Side-chain recognition between a nanobody and a NACHT-associated domain

The target, a NACHT-NTPase and P-loop NTPases N-terminal domain-containing protein from Nostocales: MEPTTMTATAIGSLLLVKIGEGAATEVGKQVFEKFKKLLSPLLHEKAKKLLSLLRIKLPNAAKAIEQAPELPLDMNTIEVELQTAIQSDDELANAVWEIDKVVKEDPELTQAVTELVDDIKSQPSGKQNFTNFIEKVVNLVQGTGASINIDKQDIHF

The starting binder, a nanobody numbered sequentially rather than by antibody convention: QVQLQESGGGLVQAGGSLRLSCAASGRDINNKIMGWFRKAPGKEREFVAAILLSSDNPYYADSVKGRFAFSRDNAKNTVYLQMNSLKPEDTAVYYCVAEREFTLLVENEGVWDYWGQGTQVTVSS

Co-folded model of the target and the binder:
Amino acid sequence: MEPTTMTATAIGSLLLVKIGEGAATEVGKQVFEKFKKLLSPLLHEKAKKLLSLLRIKLPNAAKAIEQAPELPLDMNTIEVELQTAIQSDDELANAVWEIDKVVKEDPELTQAVTELVDDIKSQPSGKQNFTNFIEKVVNLVQGTGASINIDKQDIHF
Amino acid sequence: QVQLQESGGGLVQAGGSLRLSCAASGRDINNKIMGWFRKAPGKEREFVAAILLSSDNPYYADSVKGRFAFSRDNAKNTVYLQMNSLKPEDTAVYYCVAEREFTLLVENEGVWDYWGQGTQVTVSS
Repeated sequence: MEPTTMTATAIGSLLLVKIGEGAATEVGKQVFEKFKKLLSPLLHEKAKKLLSLLRIKLPNAAKAIEQAPELPLDMNTIEVELQTAIQSDDELANAVWEIDKVVKEDPELTQAVTELVDDIKSQPSGKQNFTNFIEKVVNLVQGTGASINIDKQDIHF
Repeated sequence: QVQLQESGGGLVQAGGSLRLSCAASGRDINNKIMGWFRKAPGKEREFVAAILLSSDNPYYADSVKGRFAFSRDNAKNTVYLQMNSLKPEDTAVYYCVAEREFTLLVENEGVWDYWGQGTQVTVSS
């Protein structure tokens, strides 16, 4: 809906990568593998770089991101902390900049990150339901791609 | 005082190229980011590109990516917008922009405190 800020995009991307590195016990293996295909090697690289910088420069923010969903994530607080830090830290600003560029070049990834950020902001004190999120994102990919896909080869008979 | 002076606009045929320049001076400009916006007749101002100066790292609007290249001259306080494969829809007044306080909200025209007078680019079919 509304454009997501670069800092919110960066935080959402870290969470998206974390979800993709987790276990797929509740969504089913095939659905989870489709979700993981949204996460390019380049996104993983940029997310790893940003997280390593956060562990040094904003350790409380890094800890909060790494503890989701087991602990609630206050997206607005982390976003403000990151926005403040980039004012005086060129390396951190560049890492945020680089993630936004990767996300913005991929419409499906852009929408996945935007949906994640919106979901987290709508439930700031609750445990995030990533199972429903993963299913939503996979349905989005199926809706935007060619309807004639491998999983629906009805001609197989 | 802060001054942004654009140059390099003009008339060019579709498929052609132009290089815009922006010379910046003043003490209230942050030295971290510069940008370009454009305004076509009857349209809102539109983000074109920004460059993170410390890493020489440009960022482009989708409509110009792959055709425009944003760069800087290290020896001069000048940035450039190389515009290739120009289309009639690129016709606009192009503005160089700068911030007082550094933000990464580059597509939001409200964060850019300083605007040049603009240079006209006209692309004929």

The site is a largely helical surface from Gln83 to Glu105, together with the target's N-terminal segment. Binder Ile33, Leu52, Asn57, Tyr59, Leu104 and Val106 initially gather around target Trp97, while binder Phe102 rests on target Ile86 and Ala93. All structures and binding outcomes here are predicted, not measured. Each trial mutates the incumbent, the best design so far.

The first trial is K32Y/S54N. In CDR1, Lys32 forms a salt bridge with target Asp90 and a hydrogen bond to the Gln87 backbone; in CDR2, Ser54 lies against Asp90. In silico, affinity falls far below the incumbent's, and no reliable complex emerges. Losing the positive charge beside Asp90 may contribute, although the mutations cannot be separated.

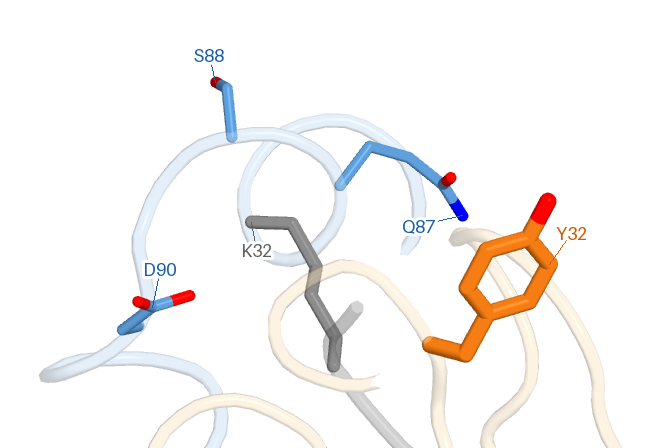
K32Y overlaid on the earlier pose near target Gln87, Ser88 and Asp90, with the old side chain gray, the new orange and target residues blue. In every panel, a dashed line is a polar contact in that particular model; a bond that most other predictions lack is treated as absent in the text.

E101R reverses the charge of a CDR3 glutamate that has no lasting target contact. What follows for predicted binding is enhancement, and the variant becomes the incumbent. Arg101 only grazes target Gln83 and Gln87, and binder Leu104 loses contact with Trp97. These contacts explain little; positive charge may simply suit an acidic target better.

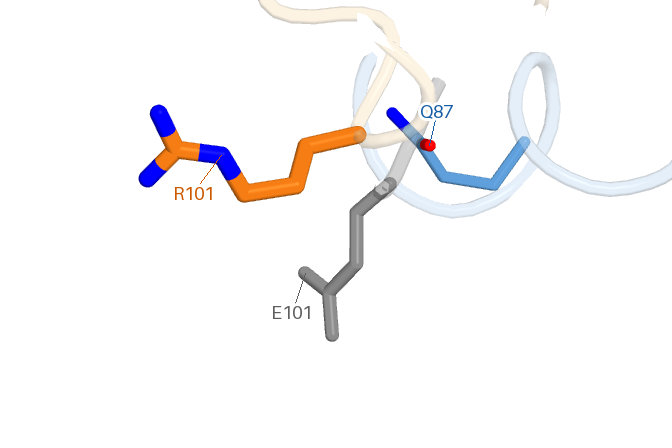
E101R beside target Gln87.

S55E/Y59N alters CDR2, where Ser55 hydrogen-bonds to target Asn94 and Tyr59 lies against target Lys101 and Lys104. The variant is predicted to lower affinity severely and has no dependable pose. Asparagine probably cannot replace a ring's packing against lysine's hydrocarbon stem, and glutamate may crowd Asn94.

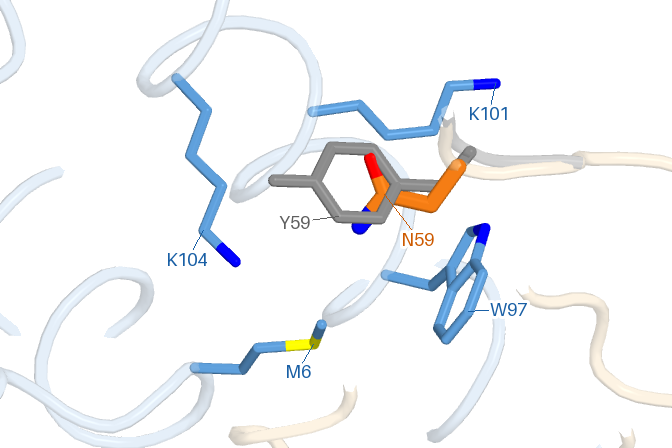
Y59N overlaid on the earlier pose, with target Met6, Trp97, Lys101 and Lys104.

K32E/Y59L replaces the lysine bonded to the target's Gln87 backbone and the tyrosine resting on its lysines. The modelled complex is greatly destabilized, with its geometry uncertain. Glutamate could repel target Asp90, and leucine lacks tyrosine's flat face; either might be responsible.

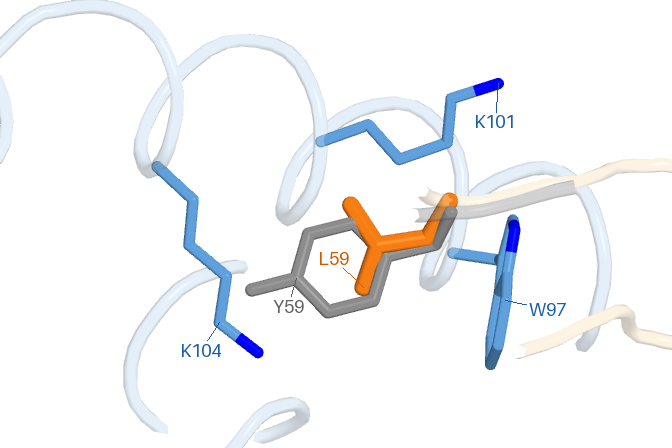
Y59L with target Trp97, Lys101 and Lys104.

L105Y changes a CDR3 leucine that makes no persistent contact in the incumbent. Computed affinity is about level, and the incumbent stays. Tyr105 reaches target Pro3, and binder Phe102 picks up Met6. Contact with a possibly mobile chain end may be worth little alone.

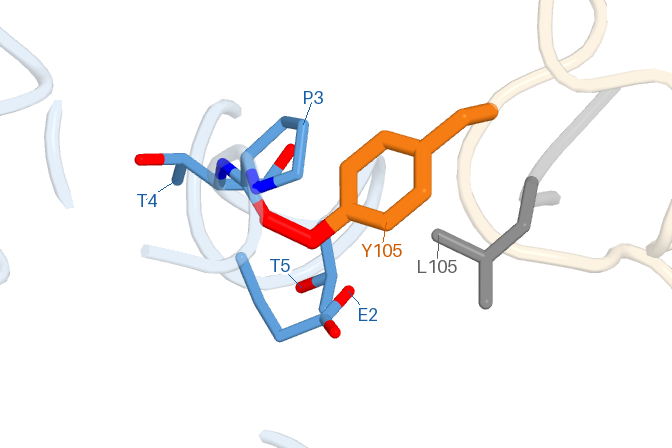
L105Y beside target Glu2, Pro3, Thr4 and Thr5.

In L52Q/S55K, the outgoing leucine sits against target Asn94 and Trp97, and the serine bonds to Asn94. The predicted consequence is severe impairment, without a credible binding mode. Glutamine presumably makes a poorer partner for the indole ring, while lysine may be too long for position 55.

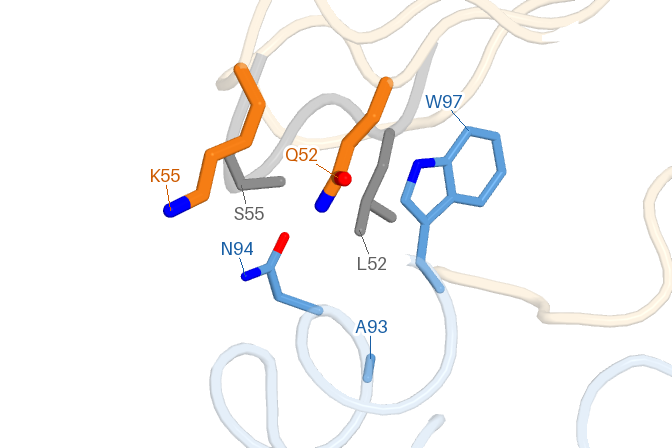
L52Q/S55K with target Ala93, Asn94 and Trp97.

R100P/R101L/W112Y changes CDR3. Arg100 brushes target Gln87, Arg101 brushes Gln83 and Gln87, and Trp112 has no regular target partner. The variant is classed as strongly affinity-lowering in the prediction, and its placement is unresolved. Such light contacts hardly explain this; proline might distort the loop, or the lost positive charge might matter.

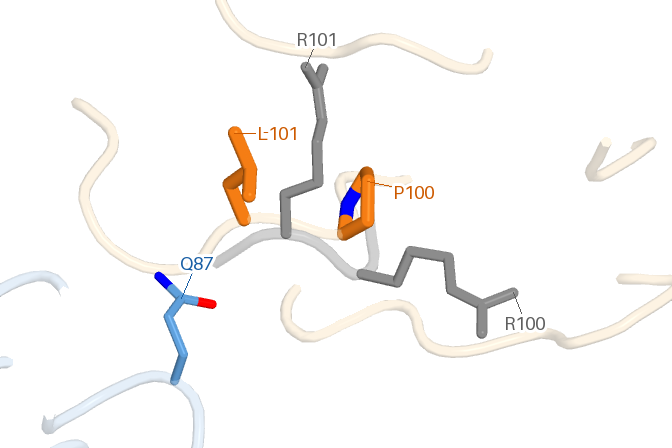
R100P and R101L near target Gln87.

N57F/R100Q/L105K includes a heavily connected residue. Asn57 hydrogen-bonds to target Asn94, Glu98 and Lys101, and also packs on Trp97 and bonds to it through backbone. Arg100 skims Gln87, and Leu105 has no stable contact. The outcome is a less stable modelled complex. Phe57 keeps the backbone bond and leans on Glu98 and Lys101, but the side-chain hydrogen bonds vanish. Binder Ser55 releases Asn94, and Pro58 loses its backbone bond to Lys101. Gln100 holds no contact, and Lys105 just reaches target Pro3. Disruption of the CDR2 polar network is the likeliest cause.

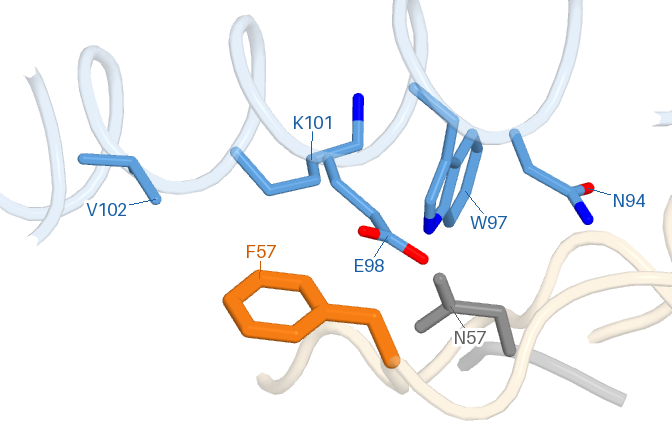
N57F among target Asn94, Trp97, Glu98, Lys101 and Val102.

L52Q/G110D pairs mutation of the leucine on target Asn94 and Trp97 with that of a CDR3 glycine lacking steady contacts. In silico, affinity declines steeply, and no convincing pose forms. L52Q's recurrence suggests that Trp97 needs a nonpolar neighbor, though replacing glycine could also strain the loop.

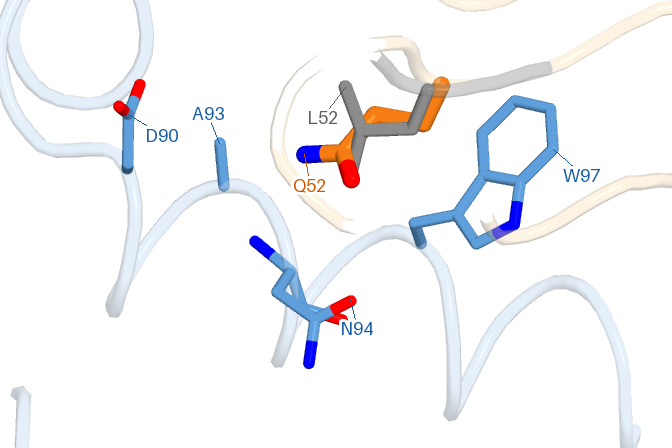
L52Q with target Asp90, Ala93, Asn94 and Trp97.

I51L/S55A changes an isoleucine at the fringe of target Trp97 and the serine bonded to Asn94. Predicted binding is enhanced, and both mutations enter the incumbent. Leu51 remains peripheral, Ala55 packs on Asn94 without the hydrogen bond, and binder Ala50 now meets Trp97. Serine's hydroxyl is evidently dispensable, and the pair may let CDR2 sit more snugly.

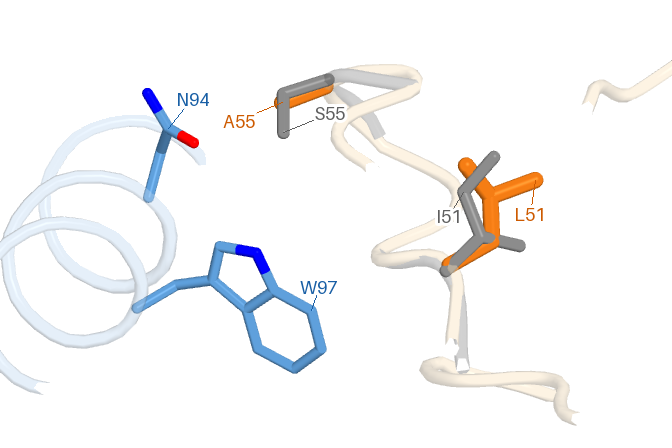
I51L/S55A with target Asn94 and Trp97.

A50E/A55Y enlarges the alanines lying against target Trp97 and Asn94, respectively. The prediction marks the variant as sharply affinity-lowering, with no trustworthy pose. Both sites probably lack room, and Glu50 would also press a charge against the indole.

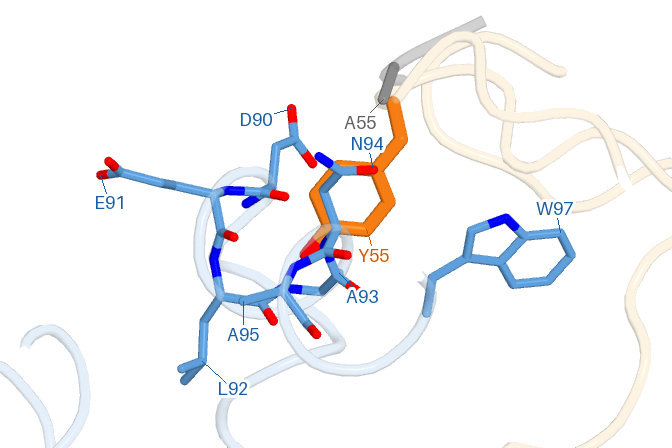
A55Y overlaid on the earlier pose, with target Asp90 through Ala95 and Trp97.

L52N/P58W/L105V replaces Leu52, on target Asn94 and Trp97; Pro58, whose backbone bonds to target Lys101; and Leu105, now touching target Pro3. The computed complex is heavily destabilized and cannot be placed with confidence. Another polar residue at 52 fits the earlier pattern, but removing proline could also reshape CDR2.

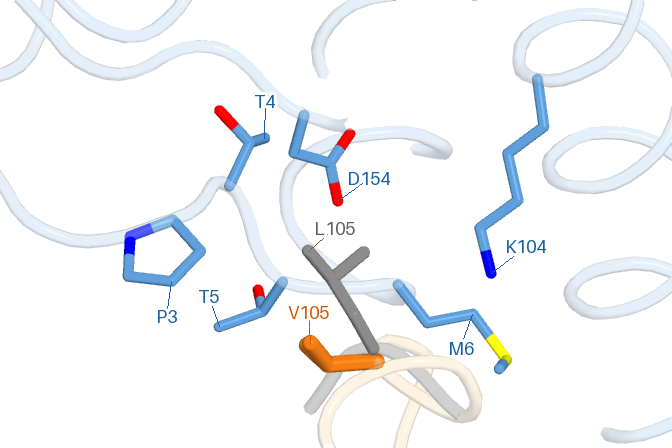
L105V overlaid on the earlier pose, with target Pro3 through Met6, Lys104 and Asp154.

M34A/R101E/L105F changes Met34, which has no consistent target contact, Arg101, which grazes target Gln87, and Leu105, on target Pro3. Modelled affinity declines relative to the incumbent. Ala34 stays out of contact, Glu101 still grazes Gln87, and Phe105 packs on target Thr4. Undoing E101R plausibly contributes, and Ala34 may leave a cavity in the nanobody core.

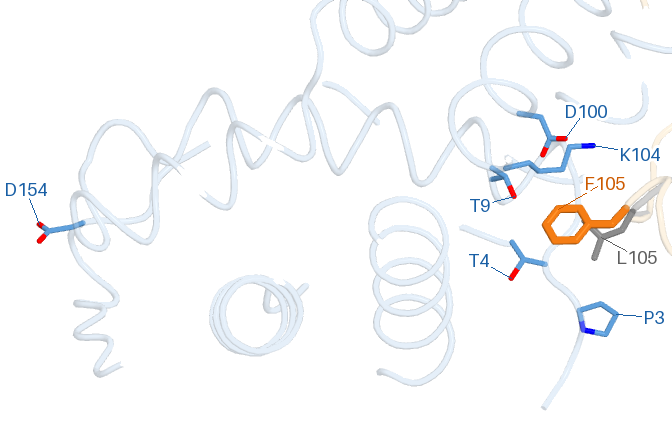
L105F with target Pro3, Thr4, Thr9, Asp100, Lys104 and Asp154.

L104T/E107D shortens Leu104, now against target Thr5, and Glu107, which has no enduring contact. Enhancement of predicted binding follows, and this variant takes over as incumbent. Thr104 packs on target Met6, hydrogen-bonds to its backbone and makes a backbone bond to target Lys104. Asp107 remains unengaged. Threonine's combination of hydroxyl and methyl seems the likelier contributor, although it is not tested alone.

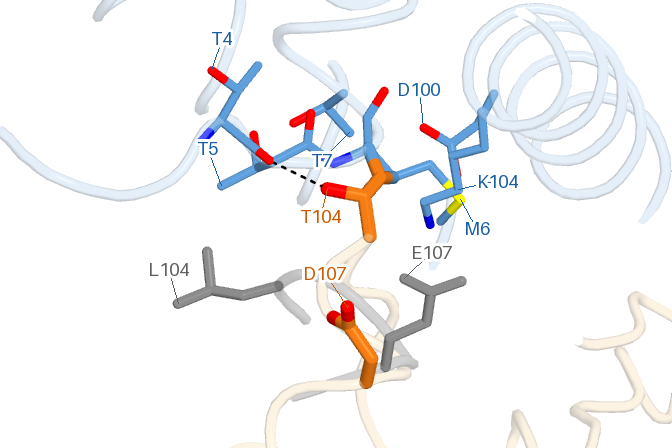
L104T/E107D, with the old binder overlaid on the new pose, near target Thr4 through Thr7, Asp100 and Lys104.

E99A/L105Y/D107E changes Leu105, on target Pro3, and two acidic residues without steady contacts, restoring the original Glu107. The variant is predicted to enhance affinity and becomes the incumbent. Tyr105 packs on target Thr5 and hydrogen-bonds to the Met6 backbone, while positions 99 and 107 stay unengaged. Binder Phe102 gains target Val96 but loses a backbone bond to Gln83, and Lys32 releases Gln87. Since L105Y alone was neutral earlier, Thr104 may now position the tyrosine better, or removing Glu99's charge may supply the gain.

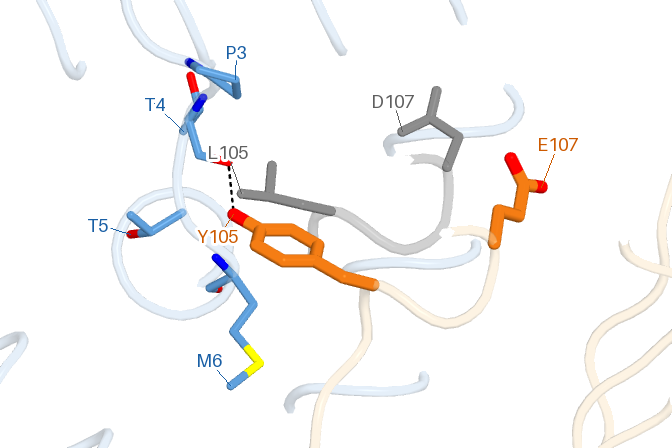
L105Y and D107E with target Pro3, Thr4, Thr5 and Met6.

The best design carries I51L/S55A/E99A/E101R/L104T/L105Y and is predicted to bind far better than the start, with a confidently modelled interface.

Its sequence: QVQLQESGGGLVQAGGSLRLSCAASGRDINNKIMGWFRKAPGKEREFVAALLLSADNPYYADSVKGRFAFSRDNAKNTVYLQMNSLKPEDTAVYYCVAARRFTTYVENEGVWDYWGQGTQVTVSS

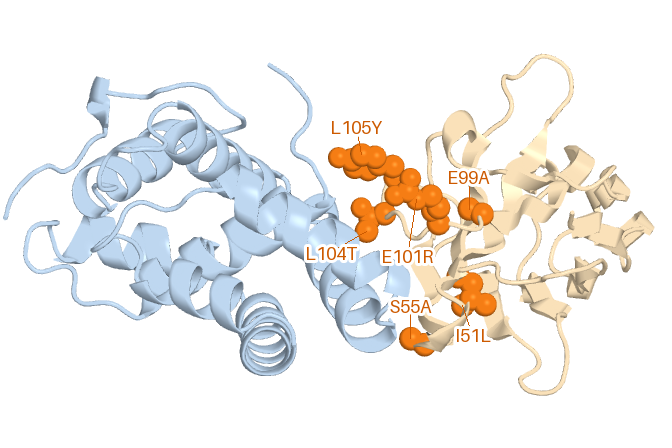
The final complex, target pale blue and binder pale orange, with side chains that differ from the start as orange spheres.

The predictions favor a nonpolar surround for target Trp97, supplied by binder Ile33, Ala50, Leu52, Phe102 and Val106, with Phe102 also covering target Met6, Ile86, Ala93 and Val96. Along the helix, they favor a small residue at binder position 55 against Asn94, a hydrogen-bonding Asn57 facing Asn94, Glu98 and Lys101, and Pro58 followed by aromatic Tyr59 beside the target lysines. Framework Lys65 keeps a salt bridge to target Glu105. In CDR3, they favor arginine over glutamate at 101, and Thr104 with Tyr105 to combine packing and hydrogen bonding around target Met6.

They disfavor polar replacements for Leu52, bulk or charge at 50 and 55, loss of the Asn57 amide or Tyr59 ring, proline at 100, and tyrosine or glutamate at 32. These cautions all come from combined mutations, so each remains an inference.